# Mutating a minibinder against TraW

The binder covered a broad surface of TraW, a type-F conjugative transfer system protein. This surface, built mostly from helices and loops, mixed aliphatic and aromatic patches with lysine and arginine side chains. All structures and binding outcomes described here were computed rather than measured.

Target sequence: MTRAARRHAALGAALVPFALVVNMPSASAKDYGQQGAVFRISEPDLLRTIEQKLRTLEASGGIDRMNAELTRRTEAGVRRPRPVAGIALAVRERSWIFDPTMQVDKDILDNKGNVIARAGQRVNPLDFVTIRQKLVFIDGDDRDQVNWALRRFDDRGAKLIMVKGAPLDAMTAHQRRFYFDQGGFLVGRFGIRAVPAVVEPNGKTMRVSEIPLGVGRK

Starting binder: MNKLIKEMKKIFRELLEEKVPEEERKLITDEMIDDILMEFLLSGGNIEALKAILNQYKYIIEDEFEEEE

This is the structural model for those sequences.
Amino acid sequence: MTRAARRHAALGAALVPFALVVNMPSASAKDYGQQGAVFRISEPDLLRTIEQKLRTLEASGGIDRMNAELTRRTEAGVRRPRPVAGIALAVRERSWIFDPTMQVDKDILDNKGNVIARAGQRVNPLDFVTIRQKLVFIDGDDRDQVNWALRRFDDRGAKLIMVKGAPLDAMTAHQRRFYFDQGGFLVGRFGIRAVPAVVEPNGKTMRVSEIPLGVGRK
Amino acid sequence: MNKLIKEMKKIFRELLEEKVPEEERKLITDEMIDDILMEFLLSGGNIEALKAILNQYKYIIEDEFEEEE
Repeated sequence: MTRAARRHAALGAALVPFALVVNMPSASAKDYGQQGAVFRISEPDLLRTIEQKLRTLEASGGIDRMNAELTRRTEAGVRRPRPVAGIALAVRERSWIFDPTMQVDKDILDNKGNVIARAGQRVNPLDFVTIRQKLVFIDGDDRDQVNWALRRFDDRGAKLIMVKGAPLDAMTAHQRRFYFDQGGFLVGRFGIRAVPAVVEPNGKTMRVSEIPLGVGRK
Repeated sequence: MNKLIKEMKKIFRELLEEKVPEEERKLITDEMIDDILMEFLLSGGNIEALKAILNQYKYIIEDEFEEEE
């Protein structure tokens, strides 16, 4: 009835001394240095990975800048970035708590090879950075939202971040910094689906609010 | 973790300095580097977000330099 499936791994303890045949002196002298150098080049840490990827992008950007046509397309995209998809006008107030805690994907090493953080470790960025300004997300093509943001928040109190519009033109028109959430990376992470929206510190978390202008009076 | 934060700030400053002409580098502030780091971390450490963030600050610096005289 029962199959005896238990096996002990056979050890190759009994060795034919193949080493006698292969133990000819080698004239090769560089094996140690070669291995160490190759290992360090092939195993970049997170900081080196960031640097390598950005250098590659900058090299491509440098080539594009030498091409006048590509330079004009790049400048137009910065002046009026692609609108963030899926963002509506806020028509009712919504508010929630966002926990910015992240999990480390791979061991993070310093430039000496020491482990700074281990894979699976949870890290809350708010333990290490201070948020001094509210993040205010707006449709920059909506004059009511722009005017609301400018009246409500001074430059020390908020970063004004567009999800649609032309931030550099608005900077010129209003003598104020405007930013853009290009690609929607911030609104996507916060779960924002409507603007205006405000993200502000809440202890070790963030409070996210979608704020209707005037329509909510009804 | 403080050591990683310090190293990231150093690298982000170097990357931004490489994107701007030498005469504009005086406009790079510690506050800008702190904001780049904060936005990067709040994006969940997204490299594409970092590229977009650095590019925005490049053009903000360029615009502010042209206004200085």

The 69-residue binder met the target mainly through helices 1, 3 and 4. Mutations refer to binder positions, and each mutant was made from the baseline, the best design up to that point.

## 1. E31R, L42F, I47A

The E31R/L42F/I47A mutant was predicted to be a worse binder than the baseline. In helix 3, R31 gave up a salt bridge to target R132, placing like charges near each other. F42 reached more hydrophobic target residues, including P100 and I131, but lost the backbone hydrogen bond to target R189. In helix 4, the small A47 no longer packed against target I50. None was kept.

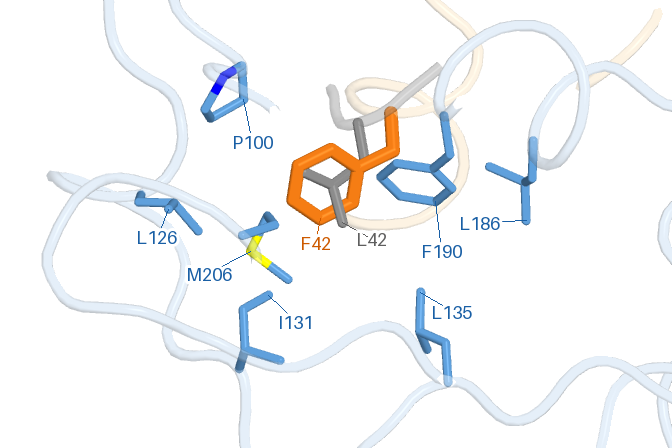
L42F near target P100, I131, F190 and M206, with the old side chain gray, the new one orange and target residues blue. Each close-up shows one of several predicted models, with close polar atoms joined by dashes; the description keeps to bonds found in a majority of the models.

## 2. G44N, Y59Q

Relative to the baseline, G44N with Y59Q weakened the modelled interaction. Loop residue G44 had only grazed the target, whereas N44 met target F39; in helix 4, position 59 exchanged target V78 for L168. The binder shifted, and L42 lost its backbone hydrogen bond to target R189. A side chain in place of glycine may have disturbed the loop, but its effect was not isolated. Both were dropped.

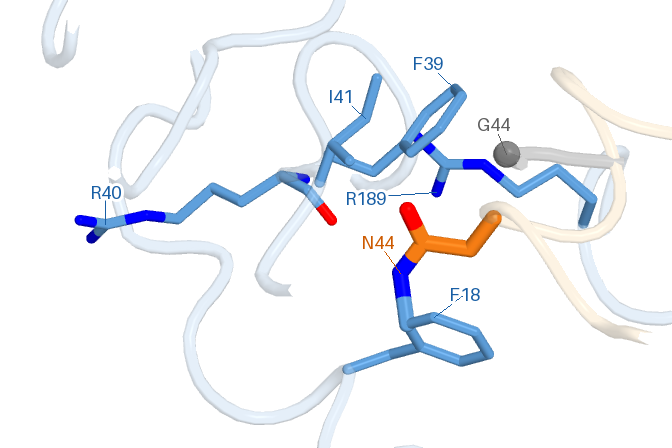
G44N with target F39, R40, I41 and R189.

## 3. D35S, L50P, L54K

The D35S/L50P/L54K mutant was predicted to associate far less readily than the baseline and was discarded. No reliable bound arrangement emerged, so only the old contacts offered clues. D35, in helix 3, had formed salt bridges with target R132 and K159, which serine cannot do. Binder L50 had packed against target L54, and binder L54 had brushed it. Proline probably disrupted helix 4, while lysine brought charge to a hydrophobic contact.

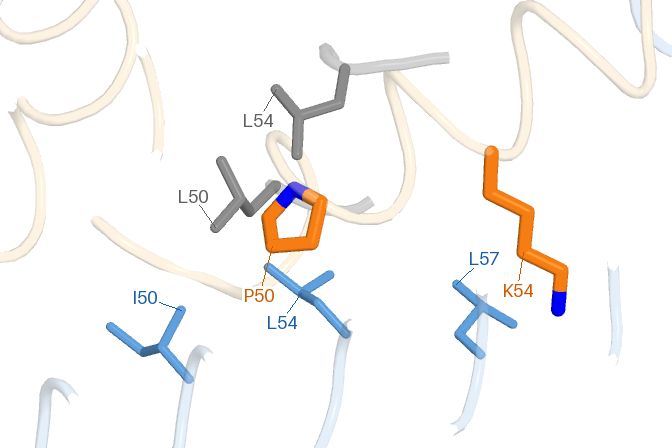
L50P and L54K laid onto the earlier pose, beside target I50, L54 and L57.

## 4. M1P, L42I, I60Y

Against the target, M1P/L42I/I60Y performed worse than the baseline in the predictions and was dropped. At the N-terminus, P1 retained target F128 but lost V123. I42 preserved the leucine's contacts and added target L186. In helix 4, Y60 kept target Y179 but traded M171 and R177 for L168 and a hydrogen bond to the F178 backbone. The binder moved, perhaps to accommodate the ring.

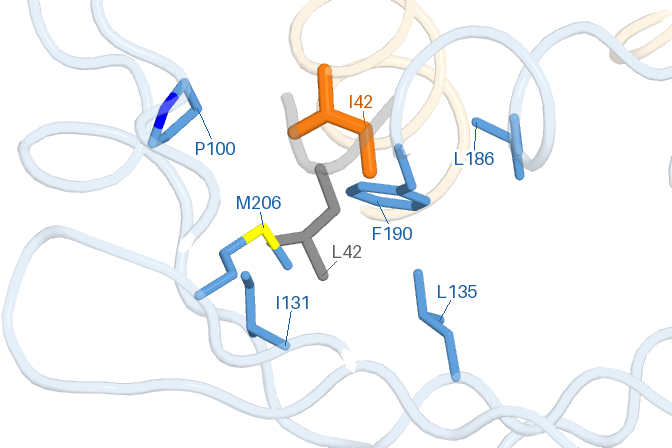
L42I among target I131, L135, L186 and F190.

## 5. L15F, E39N, I60V

Computationally, the binder carrying L15F, E39N and I60V bound very unfavorably compared with the baseline, which stayed. F15, in helix 1, still packed against target L54. Neutral N39, in helix 3, lost the salt bridge to target K159, and binder Y57 lost its hydrogen bond to the same lysine. V60, one carbon smaller than isoleucine, merely brushed target M171 and left R177 and Y179. Either site could have accounted for the decline.

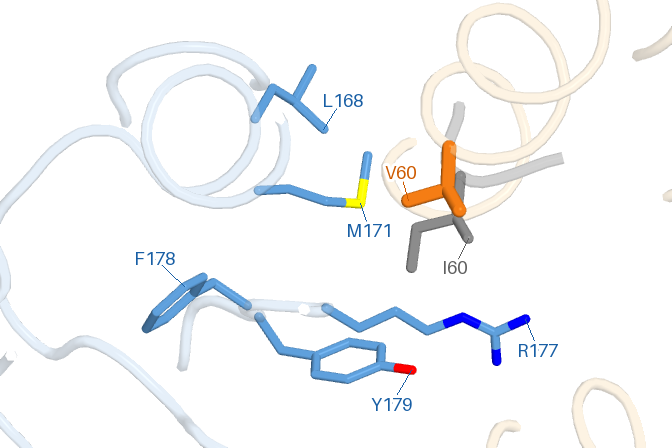
I60V with target M171, R177 and Y179.

## 6. K3H, L37Y, Q56M

K3H, L37Y and Q56M together seemed to leave predicted affinity intact. In helix 1, H3 lost the salt bridge to target D110. In helix 3, Y37 kept target V129 and added packing and a hydrogen bond at F128. In helix 4, M56 replaced a hydrogen bond to the target F180 backbone with wider packing on P167, Y179 and F180. Gains and losses may have balanced in the shifted complex, and the baseline was retained.

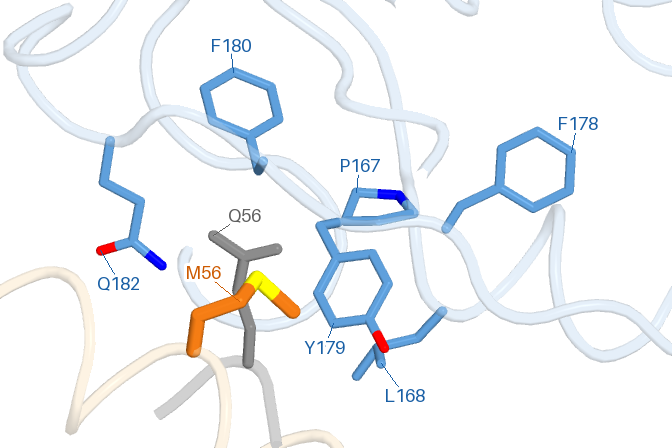
Q56M beside target P167, Y179 and F180.

## 7. E31K, A49N, Q56E

The E31K/A49N/Q56E mutant was predicted to be a much worse binder than the baseline. K31 exchanged the salt bridge with target R132 for a hydrogen bond to Q133. N49, in helix 4, still met target F185, though with a polar group, and E56 kept the hydrogen bond to the target F180 backbone. As the binder shifted, I60 and D63 left target M171. The charge reversal may have contributed; all three were dropped.

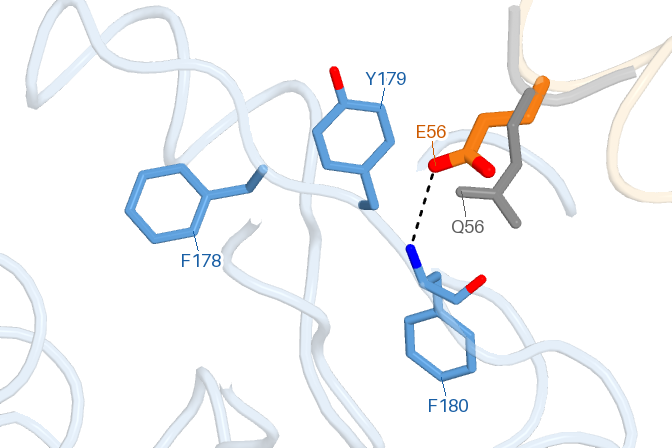
Q56E with target F178, Y179 and F180.

## 8. E31R, L42F, I60V

Relative to the baseline, E31R/L42F/I60V made the modelled interaction much weaker and was discarded. R31 lost the bridge to target R132 and bonded to Q133, while F42 again gained packing but lost the hydrogen bond to target R189. V60 had no persistent contact. Mutant 1 had carried I47A in place of I60V and suffered less, suggesting that shortening I60 was the costlier change.

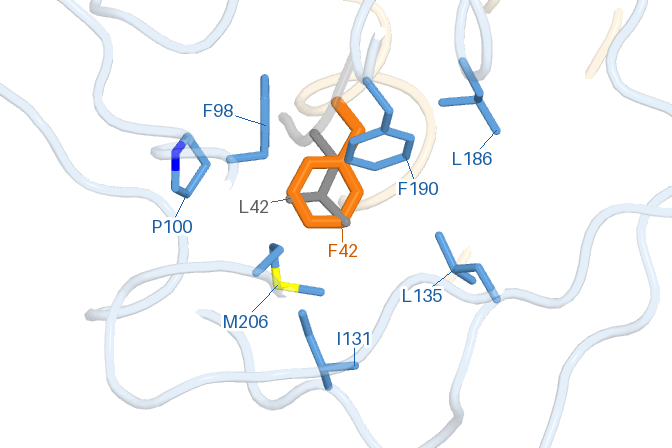
L42F with target P100, I131, L135, F190 and M206.

## 9. V20L, Y59N

The V20L/Y59N mutant was predicted to associate more readily than the baseline and replaced it. Loop position 20 had no lasting target contact with either side chain, and N59 packed against target V78 as tyrosine had. The binder shifted, however, and its D63 left target M171 for L168 and a salt bridge with R79. The smaller residue at 59 may have allowed this, but the contacts did not reveal which mutation mattered.

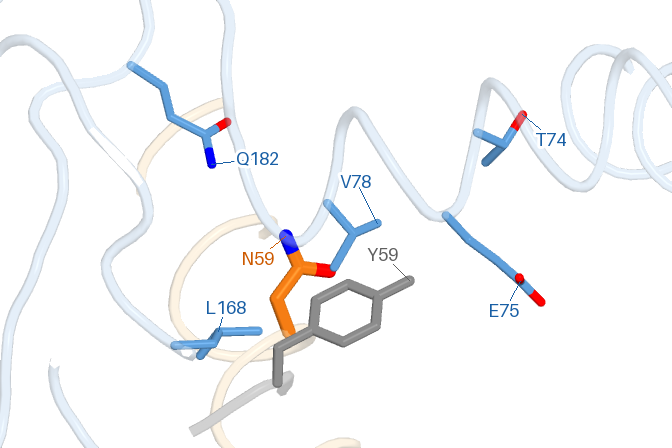
Y59N near target E75, V78 and L168.

## 10. L41F, N46D, A52L

Against the target, L41F/N46D/A52L was predicted to perform worse than the baseline. F41, in helix 3, added target M102 to its P125 contact, and L52, in helix 4, packed against target Q182. Loop residue D46, however, drew away from target F185, and binder E48 lost that ring too. A new negative charge may have suited this aromatic patch poorly. None was carried forward.

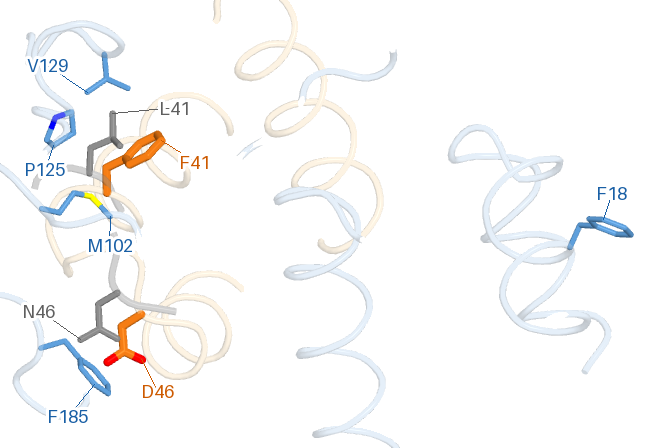
L41F and N46D with target M102, P125 and F185.

## 11. K3R, E39P, E48R

Computationally, the binder carrying K3R, E39P and E48R bound far less favorably than the baseline and was dropped. It could not be placed reliably on the target. K3 had by then only grazed target D110, and arginine conserved its charge. Proline was a likelier cause, removing the salt bridge to target K159 and probably distorting helix 3. E48R also reversed a charge beside target F185.

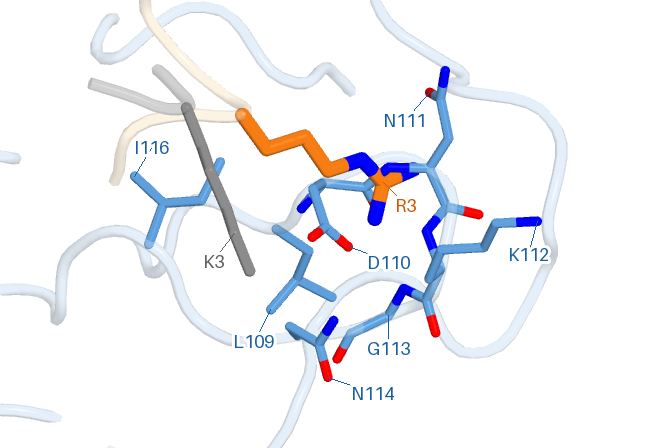
K3R laid onto the earlier pose, near target D110 and I116.

## 12. L4Y, M32D, Q56T

L4Y, M32D and Q56T together seemed to enhance predicted affinity, and this mutant became the baseline. In helix 1, the larger Y4 covered target I108 as well as I116. In helix 3, D32 formed a salt bridge with target R177, which methionine had only brushed. Q56 had sat loosely since mutant 9, whereas T56 packed against target Y179 and hydrogen-bonded to Q182 and the F180 backbone. All three gained contacts in the shifted complex, so none could be credited alone.

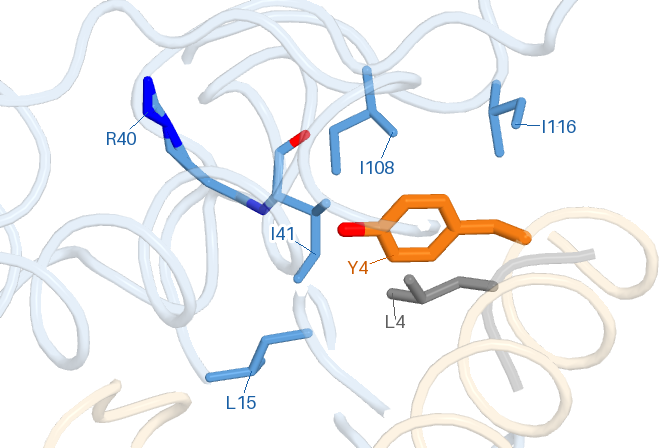
L4Y beside target I108 and I116.

## 13. D35R, S43D, E62A

The D35R/S43D/E62A mutant was predicted to be a far worse binder than the baseline and was discarded. Its position on the target was uncertain. D35R put a positive charge where aspartate had paired with target R132 and K159, making repulsion plausible. S43D added charge at the end of helix 3 near target L186, and E62A removed a salt bridge between helix 4 and target R3.

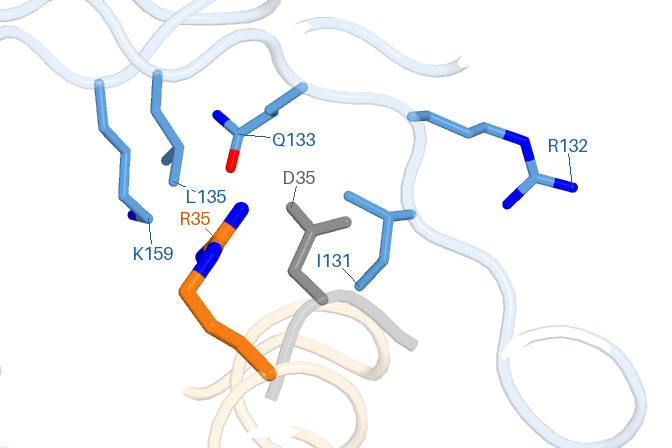
D35R with target R132, Q133 and K159.

## 14. S43T, T56V, E62K

Relative to the baseline, S43T/T56V/E62K made the modelled interaction neither stronger nor weaker, so the baseline stayed. T43, with its extra methyl group, packed against target F185 and L186. V56 kept target Y179 but lost both hydrogen bonds, and K62 lost the bridge to target R3. Those polar contacts appeared dispensable, or were offset by the new packing, which made E62A a less likely explanation for mutant 13.

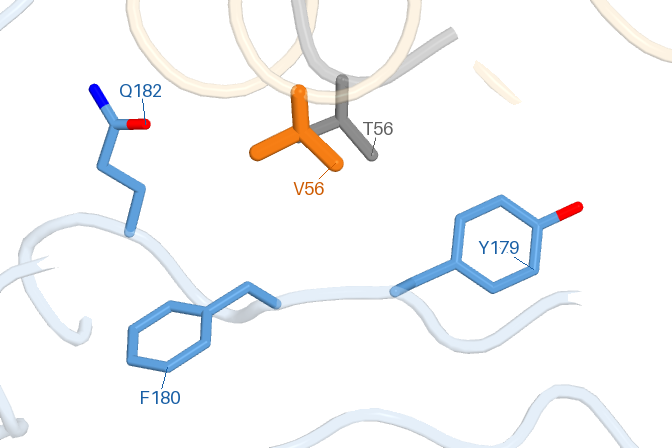
T56V beside target Y179, F180 and Q182.

## 15. L15M, T56V

The L15M/T56V mutant was predicted to associate about as readily as the baseline and was not adopted. Binder L15 no longer had a stable contact, but the longer M15 reached target L54 and L57 as the binder shifted. V56 packed against target Y179 and F180, again without hydrogen bonds. The added hydrophobic contact brought no net gain.

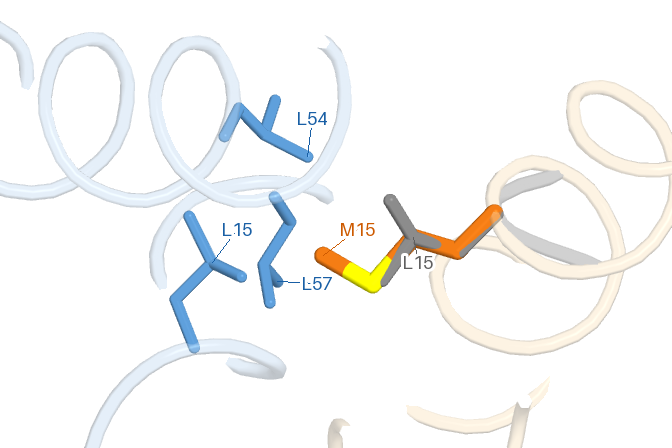
L15M near target L54 and L57, with the old binder laid onto the new pose.

## 16. T56I, K58W

Against the target, T56I/K58W performed on par with the baseline in the predictions and was not kept. I56 replaced the hydrogen bonds with packing on target Y179, F180 and Q182. In helix 4, K58 had grazed target R7, and W58 found no steady partner. Binder Y4 also gained target L47, and binder M8 and F40 gained target I50, without evident benefit. Position 56 again appeared to accept a hydrophobic side chain.

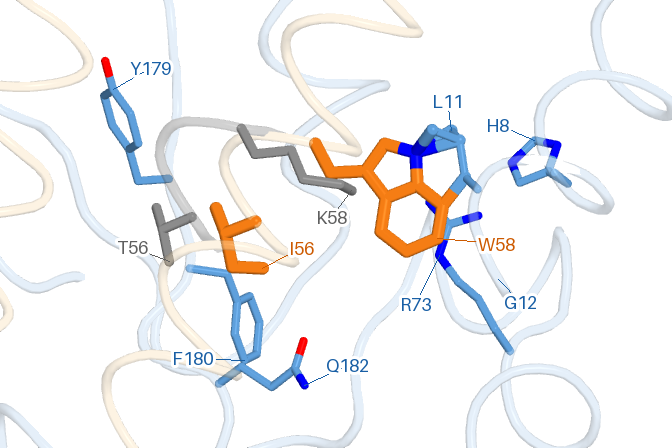
T56I and K58W with target H8, R73, Y179, F180 and Q182.

## 17. L41W, L42W, A52L

Computationally, the binder carrying L41W, L42W and A52L bound much less favorably than the baseline and was dropped. W41 added target M102, V123 and a hydrogen bond to the P100 backbone. W42 spread across target F98, P100 and M206 but lost the hydrogen bond to R189. L52 lost alanine's contacts with target Q182 and F185. The bulky rings probably displaced the binder, since its M1, L37 and E48 also left target F128, V129 and F185, respectively.

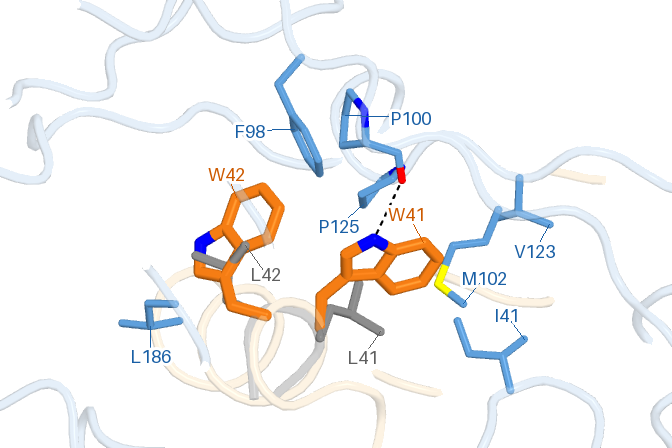
L41W and L42W near target P100, M102, P125 and L186, with the old binder laid onto the new pose.

## The best design

Mutant 12 was the best design overall, with a confidently modelled interface and better predicted binding than the start. It carried V20L and Y59N from mutant 9, plus L4Y, M32D and Q56T.

Final binder: MNKYIKEMKKIFRELLEEKLPEEERKLITDEDIDDILMEFLLSGGNIEALKAILNTYKNIIEDEFEEEE

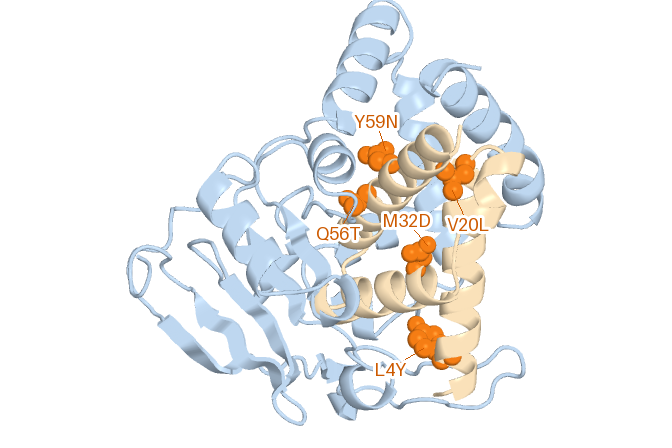
The final complex, with the target pale blue, the binder pale orange and side chains that differ from the start as orange spheres.

## What the predictions favored on TraW

Because mutations came in groups, these preferences remained inferences. The predictions favored acidic residues on helix 3 facing the target's basic patch: binder E31, D32, D35 and E39 against target R132, R177 and K159. Every mutant that removed the acid at 31, 35 or 39 fared worse.

Hydrophobic positions appeared to need a good fit more than bulk. The favored binder residues were L41 against target P125, L42 against F190, and I60 against M171, R177 and Y179, with N46, A49 and A52 around target F185. The best design also placed Y4 against target I108 and I116, and N59 against V78. Binder position 56 was more permissive, accepting threonine or a medium-sized hydrophobic residue beside target Y179 and F180.

The changes to avoid, by these predictions, were positive charges at 31 or 35, aromatic rings at 41 or 42, valine at 60, and proline within the contacting helices.